Biochemist: This site on the DUF6957 domain-containing protein from Pseudomonas mixes aromatic rings and leucines with charged and polar groups. How does a 93-residue minibinder cover the greasy parts while accommodating the rest?

The target is: MVCPSESELLEGNSLELEGRTHSGLEAVGMVTERFPHKPYCLVEQWTIFRADLTPEEVTKVHAAGHLPLFLFAHKVVEDSRGRFQVGDWVRSSMCLTFDDGVMFETKNTIYVLMGPGHEQIASLNTIFSFF

The starting binder is: SKDEEVFKATEKRQEKVLKLFIKAGSKSEHLFKLLLVRAFRKAYKEVYGIKEPTKEEFLSLLGDSRPKASEELKKKNKKLMKKLLKEFRKANQ

Co-folded model of the target and the binder:
């Protein structure tokens, strides 16, 4: 028997995104210049979940200063504060800014998206199941 | 121990994910790996009695404070996922 969120993911569309080709040194230089006071985490094999929300819900998210995006990555490359081991997976809180498609800012962390990844539209229930 | 319960439940759930993908004919490693992670998280939350957030709680940005599995349990799960990924690839040749 297939659960609703399994069916949703299998039947839904996943968008492959082009690679982010910065070297680790370049990525650290960029993130520390732009966000000198917030920890960073370089990640690979990432997926951006875009929450499938009603217009009213999107308005509430924006009013809170957020975007309805969440990040999952299978591989931590480097964490500035040692919070995650190299090779660990990570899940983010809800996005604050993601203007350049590379630096995914959350309340406590800037995730720097290295290499190729995916974008996946998903219901909140499906996103909850990862968190 | 609860961690042993989590791992046994994870094995069961992840094996079902593999069977699902084989039956469905899906070759997406991206989705397969995501559903394996989901299976682990569901097993963990079930055994430890962690409630799902309400929609309102989630939209109020509960943040990074969610309970995390031990490093030992995470390591065992990663080994299992690597094994299942190899089986998935073999089935798809």

Structural biologist: We can compare each trial's binder swaps with the working design, the best so far. All structures and changes in binding here are computed, not measured.

Biochemist: Explain what p.Leu34Phe/p.Asn77Phe does to binding.

Structural biologist: It impairs predicted binding. Binder Phe34 keeps leucine's contacts with target Phe49, Phe72 and Phe130 and adds Thr47. Binder Phe77 settles against target Trp89, which binder Met81 leaves. Either ring may crowd the interface.

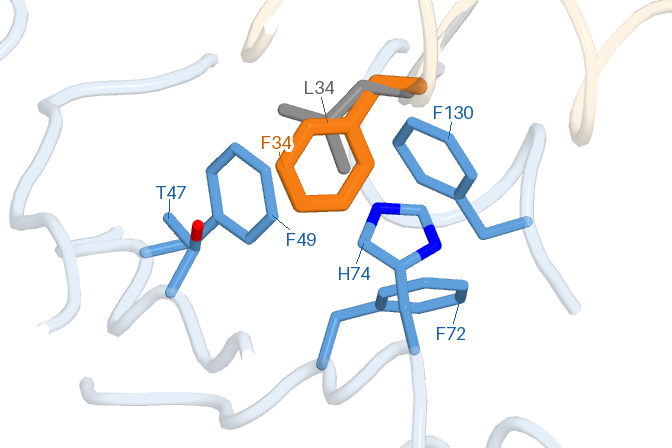
The p.Leu34Phe swap is shown with the old side chain gray, the new one orange, and target Thr47, Phe49, Phe72 and Phe130 blue. The close-ups each come from a single predicted structure, whose polar contacts are dashed; the text goes by what most predictions agree on, which may be fewer bonds.

Biochemist: True or false: p.Leu59Lys/p.Glu71Tyr strengthens binding.

Structural biologist: False; predicted binding is essentially unchanged. Binder position 59 loses target Leu124, while position 71 no longer puts a negative charge near target Asp88. The effects may cancel.

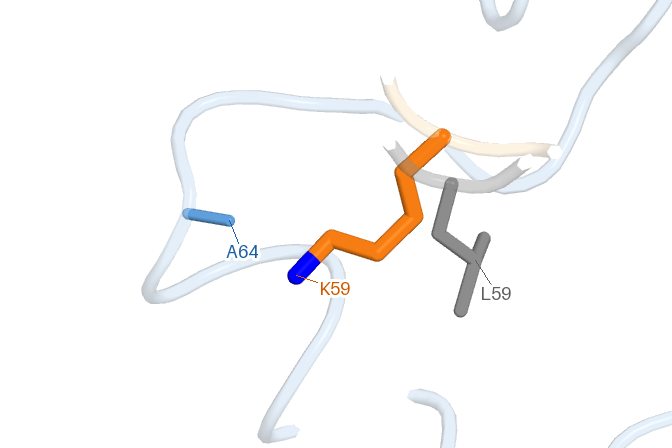
Here p.Leu59Lys appears near target Ala64, with the old binder laid onto the new pose.

Biochemist: Is binding better after p.His30Thr/p.Pro67Trp, or not?

Structural biologist: No, it's predicted to be worse. Binder Thr30 still touches target His118 but lacks histidine's hydrogen bond to it and its contact with Thr47. Binder Trp67 reaches target Trp89, while binder Lys74 loses its salt bridge to target Asp88. Either swap could be responsible.

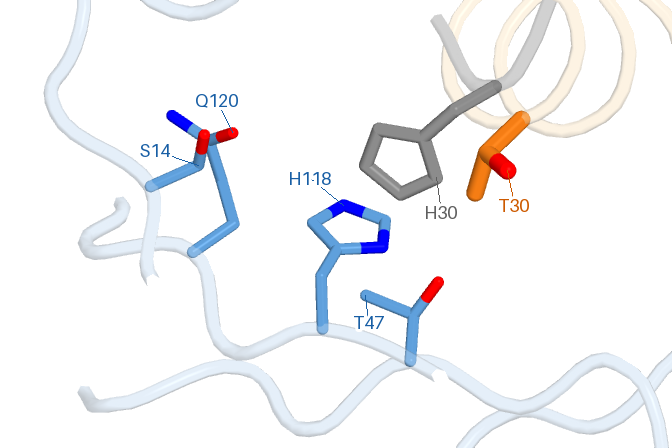
Target Ser14, Thr47, His118 and Gln120 are drawn around p.His30Thr.

Biochemist: Is p.Arg38Ser/p.Phe58Gln tolerated without loss of affinity?

Structural biologist: Yes, and predicted affinity even improves. In binder helix 2, Ser38 gives up a salt bridge to target Glu6 but still hydrogen-bonds to Ser129. In helix 3, Gln58 loses target Phe70, keeps Leu124 and Phe128, and gains a hydrogen bond to Asn125. An amide may suit that partly polar patch, though the swaps aren't separated. Both enter the working design.

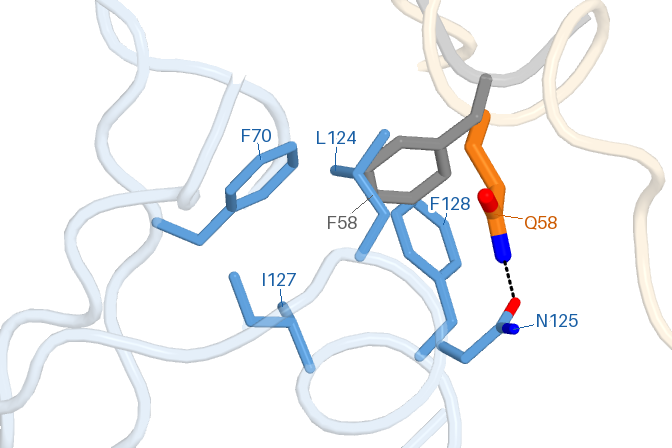
This view shows p.Phe58Gln with target Phe70, Leu124, Asn125 and Phe128.

Biochemist: Does p.Glu52Arg/p.Leu59Val impair binding?

Structural biologist: Yes, modelled binding is impaired. Binder Val59 loses target Leu53 and Leu124, and binder loop position 52 only grazes the target before and after. Lysine at 59 also loses contact without a net penalty, so packing alone doesn't explain this.

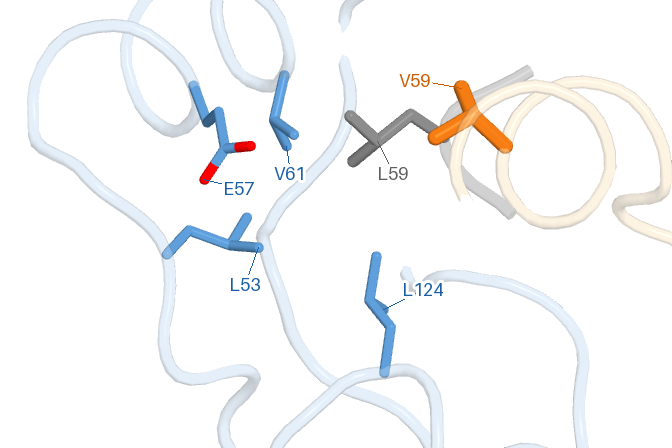
Target Leu53, Glu57, Val61 and Leu124 accompany p.Leu59Val.

Biochemist: Explain what p.Gln58His/p.Leu59Asp does.

Structural biologist: It weakens predicted binding. Binder His58 keeps target Phe128 but loses Leu124 and the Asn125 hydrogen bond, and binder Asp59 makes no lasting contact. Helix 3 seems to loosen its hold.

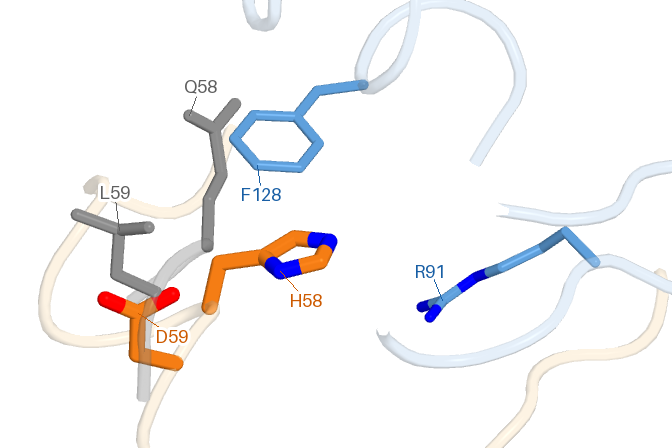
With the old binder laid onto the new pose, p.Gln58His/p.Leu59Asp is shown with target Arg91 and Phe128.

Biochemist: True or false: p.Leu34His/p.Glu52Tyr strengthens binding.

Structural biologist: False; predicted binding gets far weaker. The binder can't be placed reliably, so its new contacts are unknown. Burying polar histidine among the three target phenylalanines around binder Leu34 is plausibly costly, but the tyrosine may contribute.

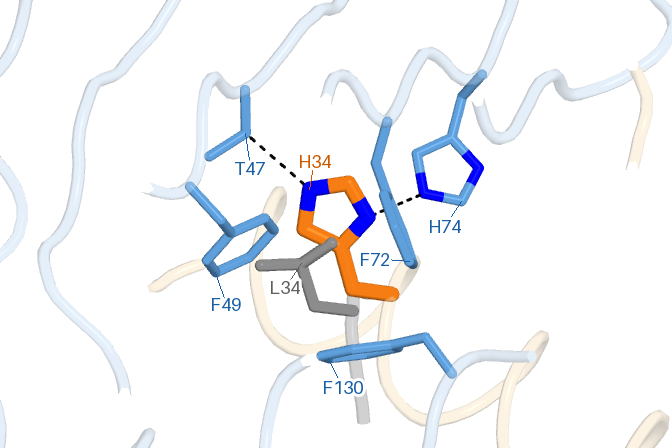
Here p.Leu34His is drawn with target Phe49, Phe72 and Phe130.

Biochemist: Is binding better after p.Leu34Val/p.Leu59Phe, or not?

Structural biologist: Not better; about the same in the prediction. Binder Val34 retains only target Phe72, while binder Phe59 spreads across target Glu57, Lys60, Val61 and Leu124. One gain may offset the other loss.

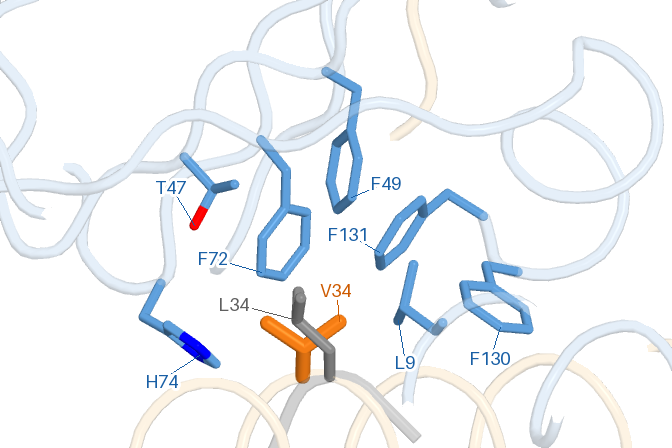
Target Leu9, Phe49, Phe72 and Phe130 frame p.Leu34Val.

Biochemist: Is p.Arg41Met/p.Lys74Ile tolerated without loss of affinity?

Structural biologist: Yes, with computed affinity essentially unchanged. Binder Met41 keeps target Phe130 and removes a positive charge beside target Arg91, but binder Ile74 forfeits the salt bridge to target Asp88. Less repulsion may balance less attraction.

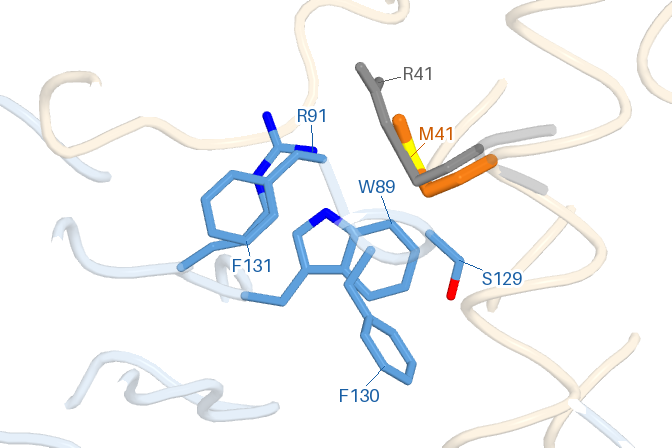
This view shows p.Arg41Met with target Trp89, Arg91 and Phe130.

Biochemist: Does p.Val37Ile/p.Glu71Lys impair binding?

Structural biologist: No; predicted binding is left intact. Binder Ile37 meets target Phe72, Trp89 and Phe130, just as valine does. Binder Lys71 removes a like-charge pairing with target Asp88, but binder Lys74 loses its salt bridge there.

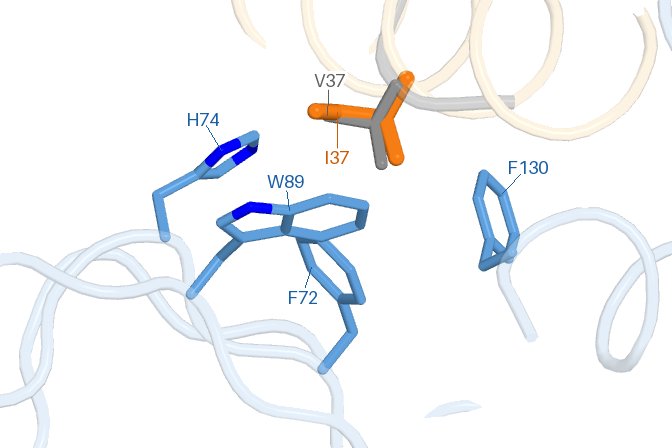
Target Phe72, His74, Trp89 and Phe130 surround p.Val37Ile.

Biochemist: Explain what p.Leu62Phe/p.Lys68His does.

Structural biologist: It leaves predicted binding about the same. Binder position 62 only brushes target Ser93 either way, and position 68 loses a marginal contact with target Arg83. Neither loop residue seems to contribute much here.

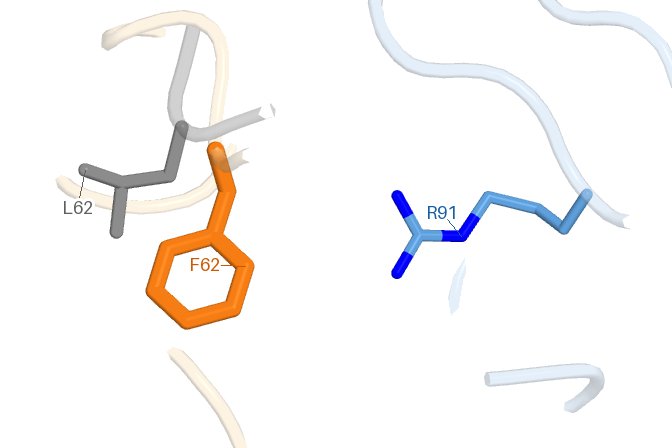
Here p.Leu62Phe appears with target Arg91.

Biochemist: True or false: p.Leu35Ala/p.Lys55Arg strengthens binding.

Structural biologist: True, predicted binding improves. Binder Arg55 preserves the salt bridge to target Glu57 and the contact with Leu124. Binder Ala35 largely withdraws from target Glu6 and Leu9, while Val17 and Ala24 in binder helix 1 gain target Glu6 and Leu10, respectively. The smaller side chain may let that helix settle closer, though arginine could also help. Both join the working design.

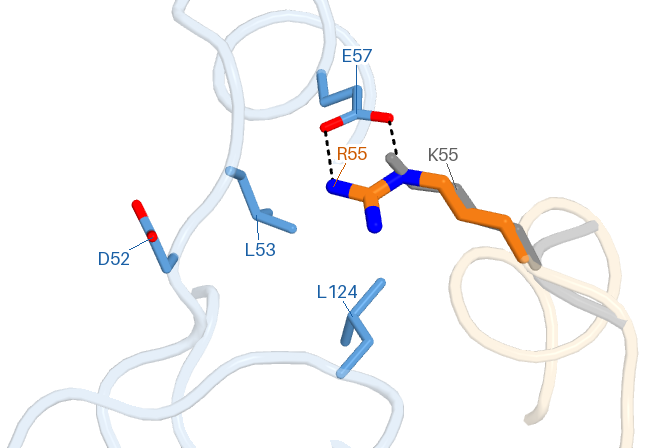
Target Asp52, Leu53, Glu57 and Leu124 are drawn around p.Lys55Arg.

Biochemist: Is binding better after p.Ser38Thr/p.Gln58Tyr, or not?

Structural biologist: No, it's modelled as worse. Both residues still touch the target, but binder position 38 loses hydrogen bonds to target Ser5 and Ser129, and position 58 loses its bond to target Asn125. Extra bulk apparently doesn't replace them.

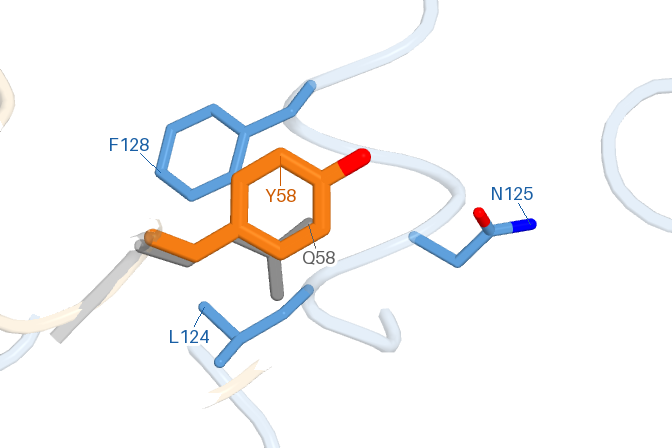
This view shows p.Gln58Tyr with target Leu124, Asn125 and Phe128.

Biochemist: Is p.Val37Ala/p.Leu61Ser tolerated without loss of affinity?

Structural biologist: Yes, expected affinity holds steady. Binder Ala37 loses target Trp89 but keeps Phe72 and Phe130. Binder Ser61 leaves target Phe128 and only skims Ser93 and Met94. The lost contacts look dispensable here.

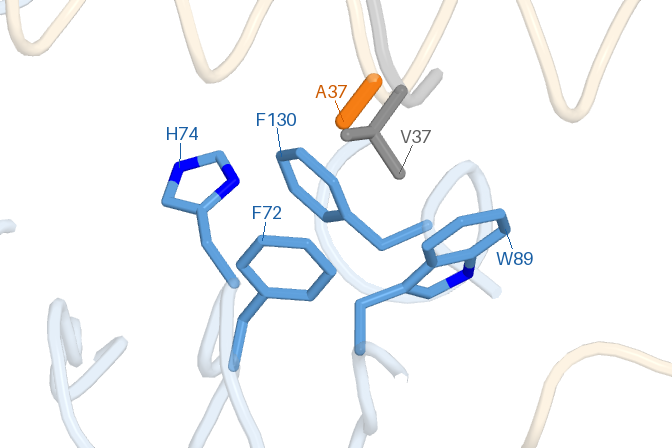
Target Phe72, Trp89 and Phe130 accompany p.Val37Ala.

Biochemist: Does p.Glu71Asp/p.Lys78Leu impair binding?

Structural biologist: No; computed binding stays intact. In binder helix 4, Asp71 no longer sits close to target Asp88. Position 78 trades a hydrogen bond to the target's Gly87 backbone for nonpolar contact with Trp89, perhaps an even exchange.

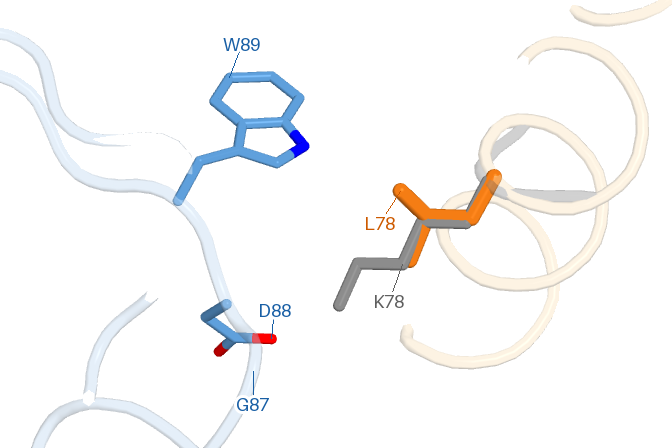
Here p.Lys78Leu appears with target Gly87, Asp88 and Trp89.

Biochemist: Explain what p.Arg41Ser/p.Leu61Ser does.

Structural biologist: It enhances predicted binding. Binder Ser41 keeps target Phe130 and Phe131 without a positive charge beside Arg91, while binder Ser61 releases target Phe128. Binder Tyr44 and Lys68 now reach target Phe131. Charge relief may not be the whole story, since the trial with methionine at 41 is neutral; small size may matter too. The other trial with serine at 61 is also neutral, but neither serine is tested alone. Both enter the working design.

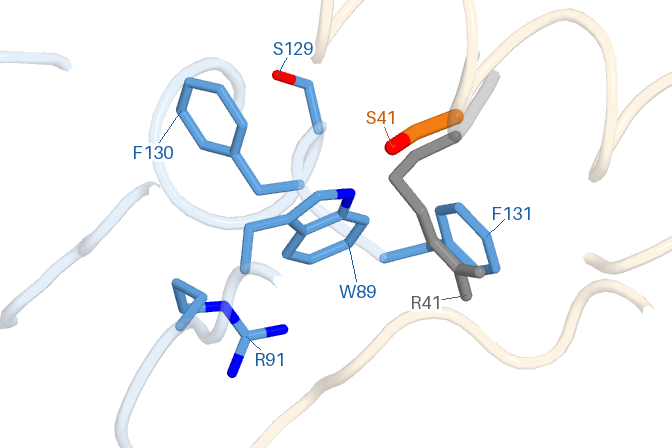
Target Arg91, Ser129, Phe130 and Phe131 frame p.Arg41Ser.

Biochemist: Which design ranks best overall?

Structural biologist: The one carrying p.Leu35Ala/p.Arg38Ser/p.Arg41Ser/p.Lys55Arg/p.Phe58Gln/p.Leu61Ser. Its predicted binding is far better than the start's, and its interface is modelled with confidence.

Its sequence is: SKDEEVFKATEKRQEKVLKLFIKAGSKSEHLFKLALVSAFSKAYKEVYGIKEPTREEQLSSLGDSRPKASEELKKKNKKLMKKLLKEFRKANQ

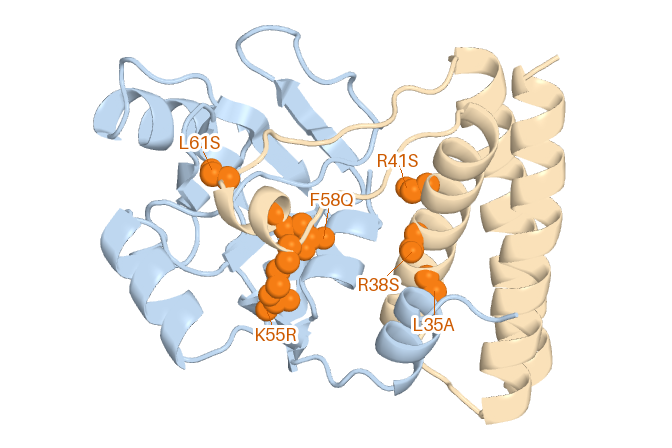
The whole final complex shows the target in pale blue and the binder in pale orange, with side chains that differ from the start as orange spheres.

Biochemist: So what does this target want from a binder?

Structural biologist: With every swap paired, single positions remain inferences. On binder helix 2, the predictions favor aliphatic side chains against the target's aromatic patch: leucine at 34, with more latitude at 37. Around them they favor small residues, Ala35, Ser38 and Ser41, with Ser38 hydrogen-bonding to target Ser5 and Ser129, and binder His30 to target His118 and Gln120.

On helix 3, they favor arginine at 55 facing target Glu57 and glutamine at 58 bonding to target Asn125. Binder Leu59 covers target Leu53 and Leu124, though variants with phenylalanine or lysine there hold level.

They disfavor the variants with rings at binder position 34, valine or aspartate at 59, or swaps that remove the hydrogen bonds at 30 and 58.